User: Which surface of the target does this minibinder cover? The target is an ArsR/SmtB family metalloregulator, a transcription factor from the FCB group of bacteria.

Target: MDNDVAVFKACSDATRLRILFLLTERELCVCEIMAVLDMPQGKISRHLAVLKQYGLLKDRRDGVWIYYALATDSSIALKYVSVYLVSARQVHERVQADLDRLRGLASEGKICVPRPSMALLQVDEREDPALHGRSLI

Starting binder: SKMLERRLKELQKFDRIMARSVKGIKKEVARKKKNGDSPEAIEEAEDKLEAYQGFHRPPQDTVAMLKKRIAKLKAAEAQ

Here is the predicted structure of the unmutated complex.
């Protein structure tokens, strides 16, 4: 599949776009994304897997937690998506509402914080019950 | 407003690149249909077109919103 096609397909879903907008703020763990979007872990994890597979995200492990961040990259498609994300967040009220909710969770102490001593607990990145399915348009 | 103007210019640059790509893909689809390519090959090209066109709309809407926001900020700055 053309890499540019994969990028645009990954961005064609409203939920995945909302996830990408949140990640323009900072890296996030799954539970932070779940709390802002009010969606179950399985659904969020499947979307994150799609975004990671197509190169829009990278992850890192910190103990038992996995944090996701926007990928840095040189392709025209990913640059276009990045420029879109940072531009639209400035003027799109729905995006600002999601970002405000994320910031409010941090102030309420409801964000996921990795515990350094949890490295032996297996953080499950499995796409729980998600199948590696076709991209949706 | 200068940051928003920079965002607008960057987005418009990439939007023009995208429009050119869409136009080329449309020609590719038309050519495959005319040549009687397999249904699978035609579907693949149409899927590519849909992917590119599907992402093109949100950036266009954002350009319009940026222009409105910049105009508001310039009016306030002139006060």
């Amino acid at each position: 599949m053309d890499n540019d096609v994969a990028v645009f397909k990954a961005c064609s879903d409203a939920t995945r776009l909302r996830i990408l907008f949140l990640l323009t703020e900072r890296e996030l763990c799954v539970c932070e994304i779940m709390a802002v979007l009010d969606m179950p872990q399985g659904k969020i994890s499947r979307h994150l897997a799609v975004l990671k597979q197509y190169g829009l995200l990278k992850d890192r492990r910190d103990g038992v937690w996995i944090y996701y961040a926007l990928a840095t990259d040189s392709s025209i498609a990913l640059k276009y998506v990045s420029v879109y994300l940072v531009s639209a967040r400035q003027v799109h009220e729905r995006v600002q509402a999601d970002l405000d909710r994320l910031r409010g969770l941090a102030s309420e102490g409801k964000i996921c914080v990795p515990r350094p001593s949890m490295a032996l607990l297996q953080v499950d990145e499995r796409e729980d019950p998600a199948l590696h399915g076709r991209s949706l348009i | 407003s200068k940051m928003l103007e920079r965002r607008l210019k960057e987005l418009q640059k990439f939007d023009r690149i995208m429009a050119r790509s869409v136009k080329g893909i449309k020609k590719e689809v038309a050519r495959k249909k005319k040549n009687g390519d397999s249904p699978e090959a035609i579907e693949e090209a149409e899927d590519k077109l849909e992917a590119y066109q599907g992402f093109h709309r949100p950036p266009q809407d954002t350009v319009a919103m940026l222009k409105k926001r910049i105009a508001k900020l310039k009016a306030a700055e002139a006060q």

Advisor: Two binder helices cover a mostly helical patch, where target F8, Y80, V83 and Y84 form a hydrophobic centre. Target D2 and K9 lie at one end, Q90, V91 and H92 at the other. All structures and binding outcomes here are computed predictions, not measurements. Each mutant changes the binder and is compared with the baseline, the best design so far.

User: What does L11Y do?

Advisor: L11 rests against target V83 and Y84. The mutant ranks far worse and has no reliable pose. Tyrosine is probably too bulky or polar for this hydrophobic spot.

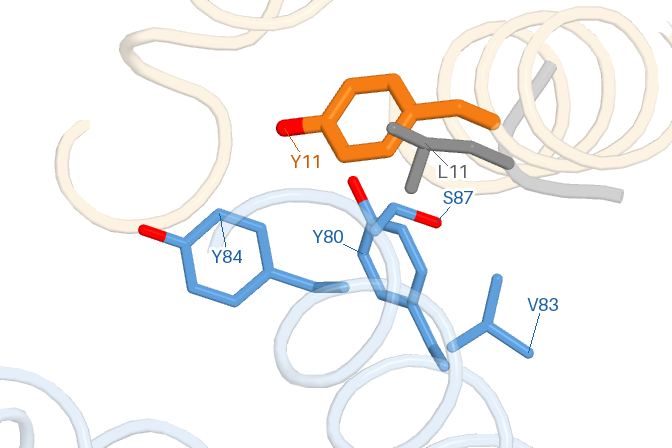
L11Y overlaid on the baseline near target V83 and Y84, with the old side chain gray, the new one orange and target residues blue. In every panel, a dashed line is a polar contact in that particular model; a bond that most other predictions lack is treated as absent in the text.

User: And I17V with F55L?

Advisor: Binder I17 has no steady contact, while F55 nestles among target F8, C11, Y80, V81 and Y84. The pair is predicted to impair binding severely. No dependable pose emerges; losing the central ring is a plausible cause, though the mutations are not separated here.

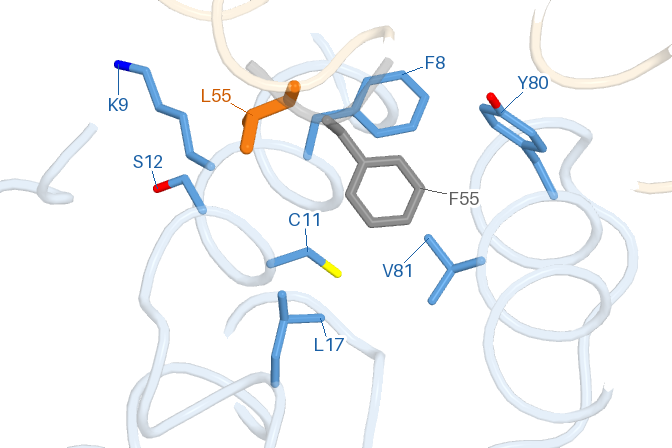
F55L overlaid on the baseline near target F8, C11, Y80 and V81.

User: What about Y52R?

Advisor: Y52 lies against target V5 and F8. This mutant is expected to be a much weaker binder. Its placement is uncertain, perhaps because charged, flexible arginine replaces a ring on a nonpolar surface.

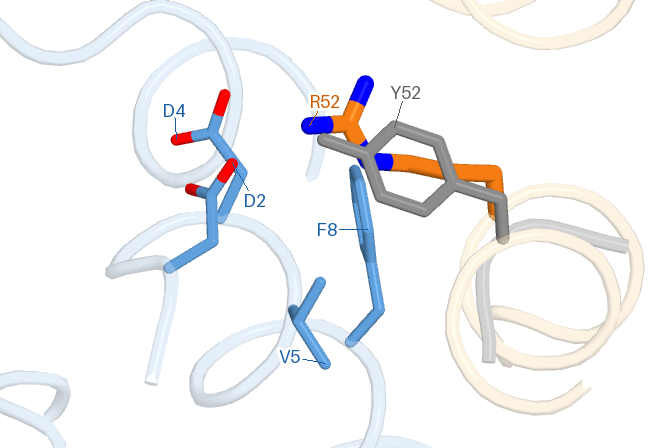
Y52R overlaid on the baseline near target D4, V5 and F8.

User: How does P58L fare?

Advisor: P58, in the second helix, touches target Y84. The mutant ranks far better and becomes the baseline. Leucine keeps that contact and also reaches target L17. It probably fills hydrophobic space, and removing a proline may steady the helix.

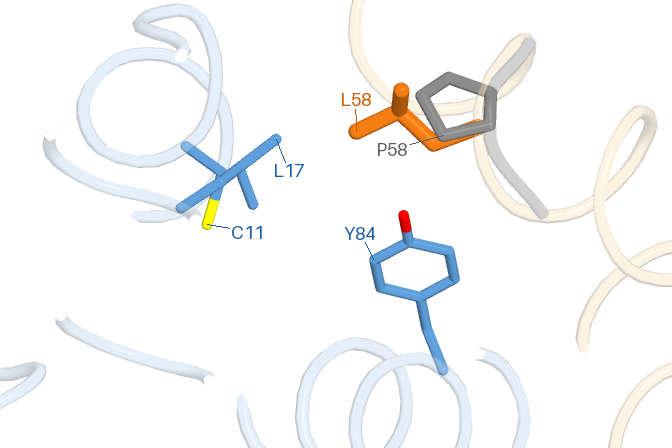
P58L beside target C11, L17 and Y84.

User: What happens with K72E?

Advisor: K72 has no lasting contact with the target. The ranking hardly moves, so the baseline stays. Glutamate finds no partner either, and binder R69 loses its hydrogen bond to the target Q90 backbone, apparently at little cost.

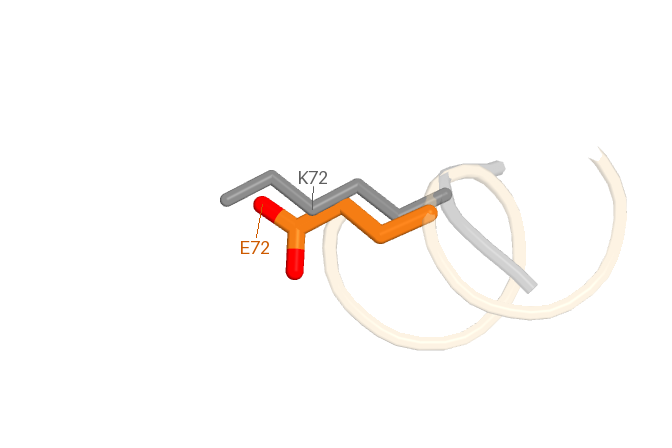
K72E, with no target residue close enough to draw.

User: And E10Q?

Advisor: In the baseline, E10 touches target V83. Predicted binding is essentially unchanged. Glutamine keeps the contact, suggesting the charge is dispensable, while binder R69 again loses its hydrogen bond.

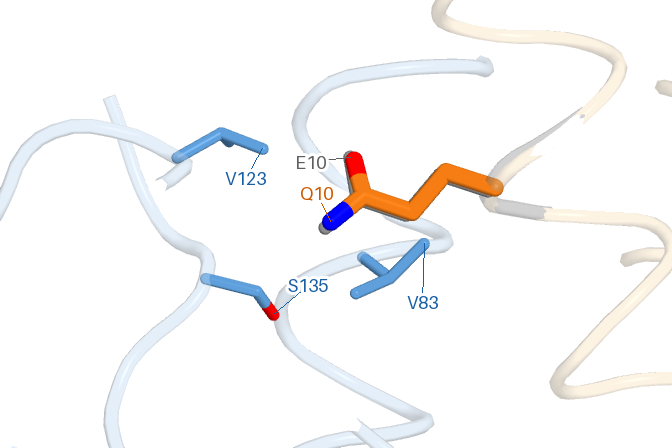
E10Q near target V83, V123 and S135.

User: What about G24R with R69K?

Advisor: G24 has no steady contact; R69 bonds to the target Q90 backbone and touches V91. The pair ranks about level with the baseline. Lysine preserves both interactions, plausibly as another long hydrogen-bond donor. Binder R24 stays unengaged, and binder A51 leaves target K9.

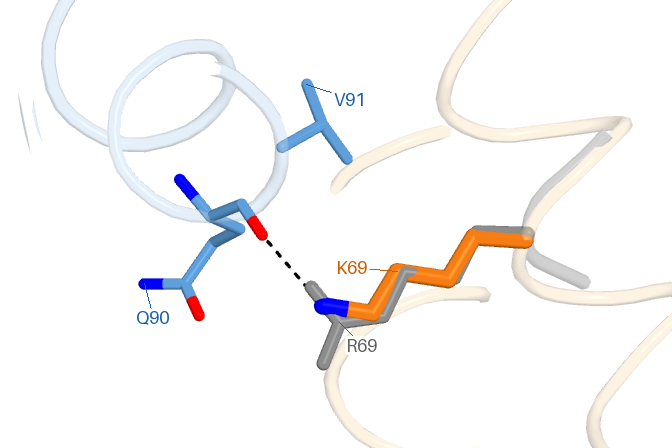
R69K beside target Q90 and V91.

User: How does E10W compare?

Advisor: E10 sits against target V83, and this replacement is also predicted to be neutral. Tryptophan only grazes target V83 and S87. Binder R7 trades target V86 for Q90 and V91, binder L11 trades V83 for S87, and binder L4 leaves Q90. These shifts may cancel out.

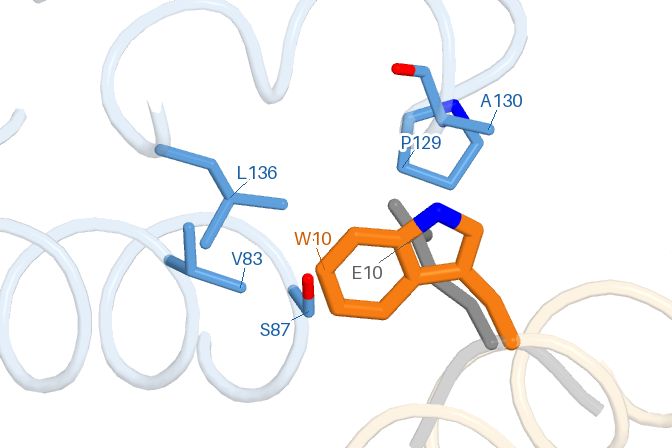
E10W near target V83, S87 and P129.

User: And F14E with Y52M?

Advisor: F14 covers target I76, K79, Y80 and V83, while Y52 touches target V5 and F8 and now hydrogen-bonds to D4. A much weaker binder is expected, and no trustworthy pose results. Charge on a hydrophobic patch, the loss of the rings, or both could be responsible.

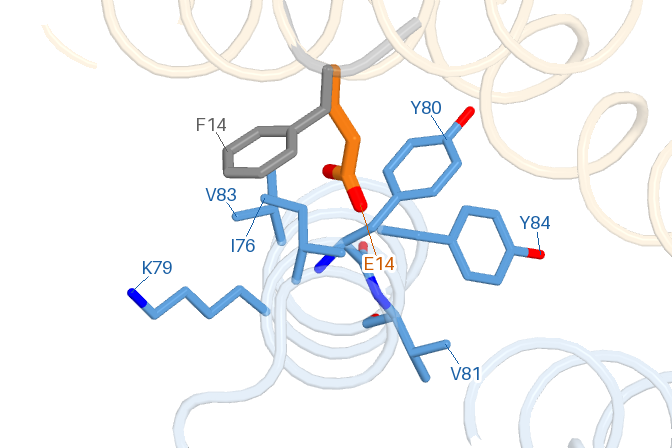
F14E overlaid on the baseline near target I76, K79, Y80 and V83.

User: What do L4I and F55N do together?

Advisor: L4 touches target Q90, and F55 sits among target F8, Y80 and Y84. The mutant ranks far worse and cannot be placed reliably. Polar asparagine in that aromatic cluster is the likelier cause, although L4I may contribute.

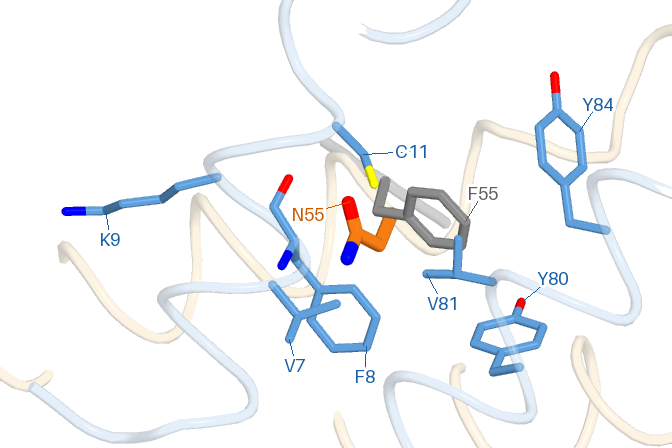
F55N overlaid on the baseline near target F8, Y80 and Y84.

User: What about F55L alone?

Advisor: F55 spans target F8, C11, Y80, V81 and Y84. The mutation is predicted to impair binding. Leucine retains only F8 and Y80, adding a backbone hydrogen bond to the latter, so it seems too small for the pocket. Binder K48 loses its salt bridge to target D2, and binder A51 shifts from target K9 to F8.

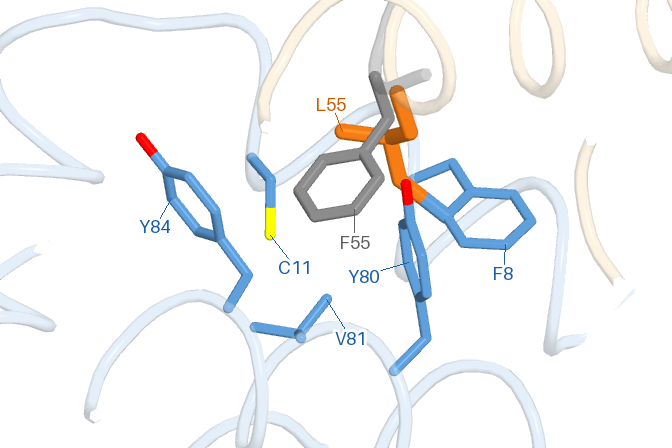
F55L among target F8, C11, Y80, V81 and Y84.

User: And F14Y with K48I?

Advisor: F14 meets target I76, K79, Y80 and V83; K48 pairs with target D2 and touches V5. The ranking is much the same. Tyrosine gives up I76, and isoleucine keeps only V5, suggesting that the salt bridge is not essential.

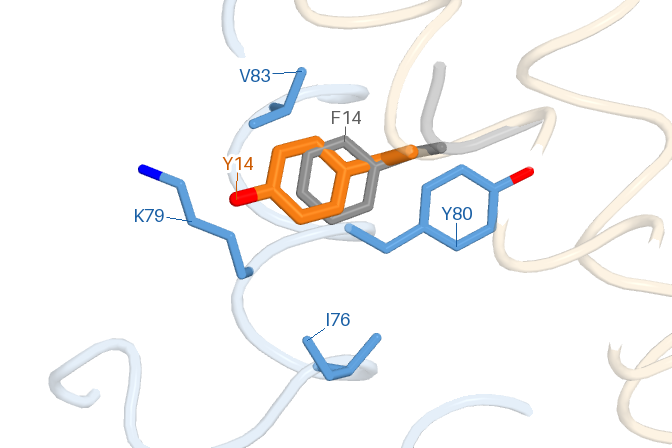
F14Y beside target I76, K79, Y80 and V83.

User: How does L11D fare?

Advisor: L11 leans on target V83 and Y84. Aspartate is predicted to impair binding greatly, leaving no credible pose. Burying a charge against these side chains is probably costly.

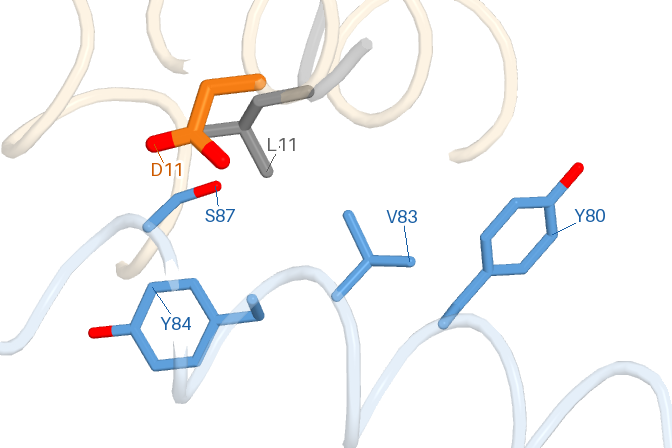
L11D overlaid on the baseline near target V83 and Y84.

User: What about Y52F with K72E?

Advisor: Y52 bonds to target D4 and touches V5 and F8, whereas K72 has no steady partner. The mutant is expected to bind about as well as the baseline. Phenylalanine still touches D4 and F8, which suggests the ring matters more than the hydroxyl. Binder E72 stays free, and binder R69 loses its hydrogen bond.

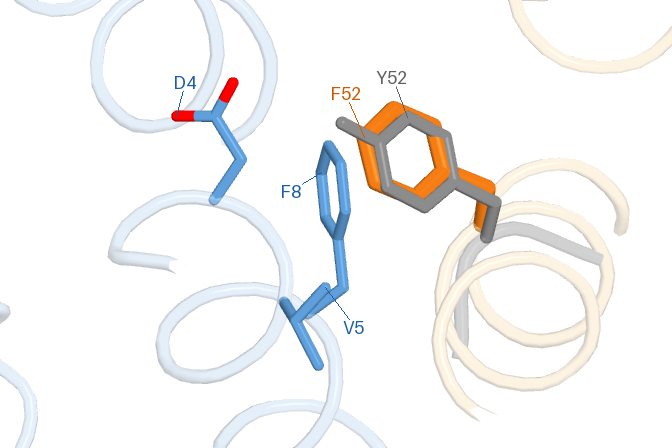
Y52F beside target D4, V5 and F8.

User: And F14V with M65K?

Advisor: F14 lies on target I76, K79, Y80 and V83, and M65 on target V91 and H92. This mutant ranks better, so both mutations join P58L in the baseline. Valine keeps Y80 and V83, and lysine keeps V91 and H92.

Binder M3 gains target Q90, and binder R7 and L11 gain target S87. Meanwhile binder E10, D15 and K48 lose their links to target V83, Y80 and D2, respectively. Smaller valine may let the first helix settle differently, and lysine may suit the exposed edge, but neither can be credited alone.

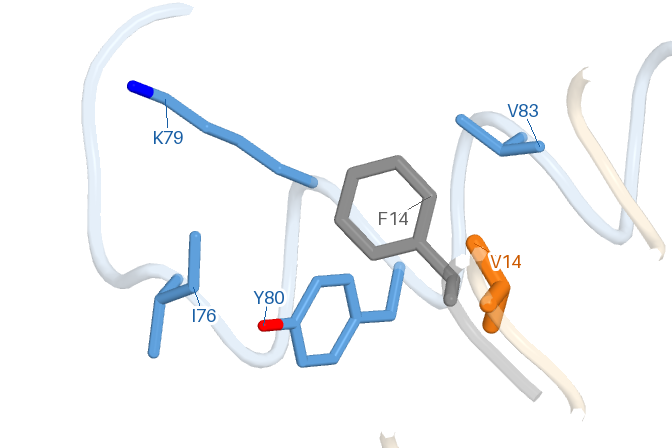
F14V beside target I76, K79, Y80 and V83.

User: What does R7L do?

Advisor: R7 touches target V86 and S87, with a backbone hydrogen bond to S87. Predicted binding holds steady. Leucine rests on target S87 and Q90 instead, so simple packing may suffice here.

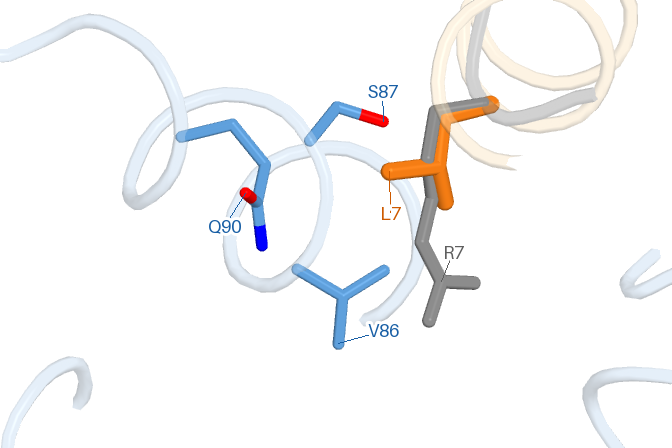
R7L beside target V86, S87 and Q90.

User: And K72E on this baseline?

Advisor: K72 still lacks a steady contact, and the mutant again ranks about the same. Glutamate stays unengaged, and binder R69 loses its bond to target Q90, which again appears dispensable.

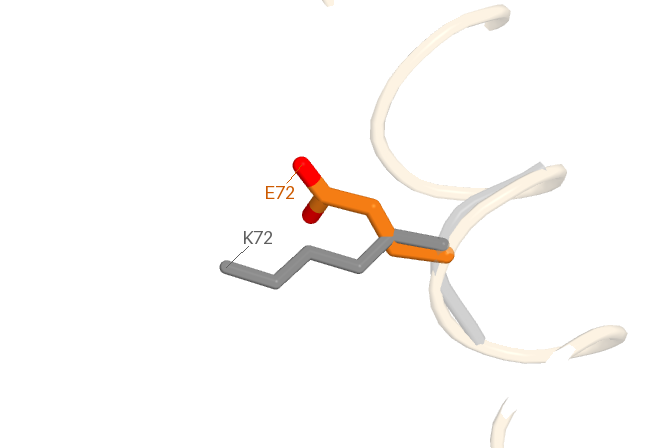
K72E, with no target residue within drawing range.

User: What about M18L with F55V?

Advisor: M18 touches target F8, and F55 contacts target F8, Y80, V81 and Y84. The mutant is expected to be a weaker binder. Leucine adds Y80, but valine keeps only F8. Binder D61 gains target H92, while binder L11 and R69 lose target V83 and V91, respectively. An underfilled pocket would agree with F55L, though M18L may play a part.

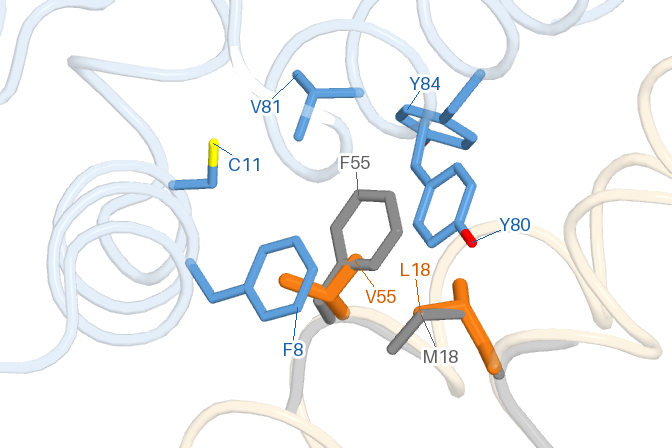
F55V and M18L near target F8, Y80, V81 and Y84.

User: How does L11H compare?

Advisor: L11 now touches target V83, Y84 and S87. The mutant ranks far worse. Histidine keeps Y84 and hydrogen-bonds to S87 but loses V83. Binder F55 gains target C11, and binder M3 leaves target Q90. As with tyrosine and aspartate, a more polar, differently shaped side chain seems a poor substitute for leucine.

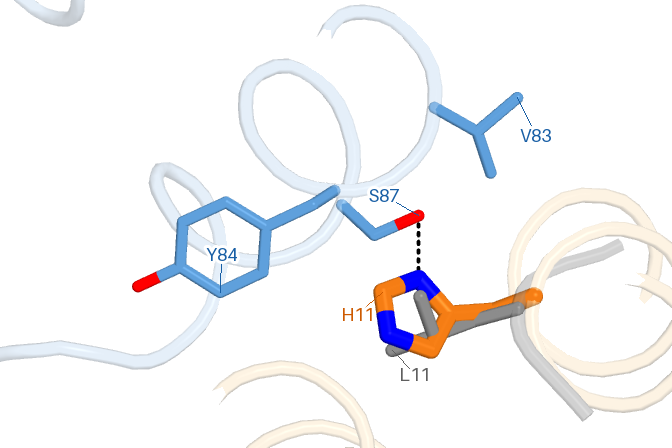
L11H beside target V83, Y84 and S87.

User: Which design ranks best overall?

Advisor: The one carrying F14V, P58L and M65K. It ranks far better than the start, and its interface is predicted with confidence.

Final binder: SKMLERRLKELQKVDRIMARSVKGIKKEVARKKKNGDSPEAIEEAEDKLEAYQGFHRLPQDTVAKLKKRIAKLKAAEAQ

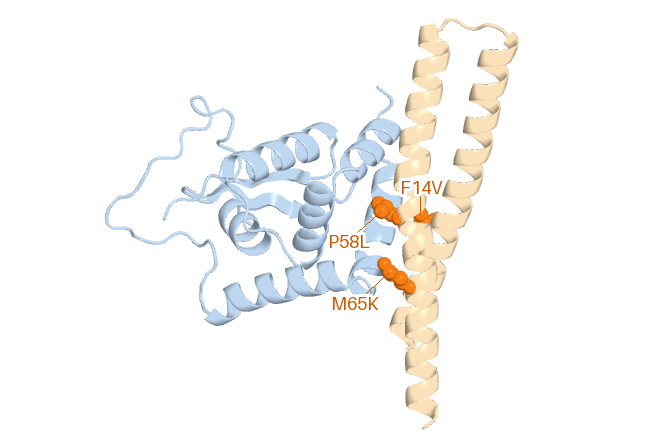
The final complex, with the target pale blue, the binder pale orange and side chains that differ from the start as orange spheres.

User: What does this target want from a binder?

Advisor: The predictions favor a hydrophobic core: binder L11 against target V83 and Y84, binder F55 among target F8, Y80, V81 and Y84, and binder L58, rather than proline, reaching target L17. They also favor tyrosine or phenylalanine at binder position 52, over target F8, and valine at 14 together with lysine at 65.

Binder positions 7, 10, 24, 48, 69 and 72 tolerate the mutations tried without predicted gain. The changes to avoid are polar, charged or bulkier side chains at 11, smaller or polar ones at 55, arginine at 52, and glutamate at 14 combined with methionine at 52.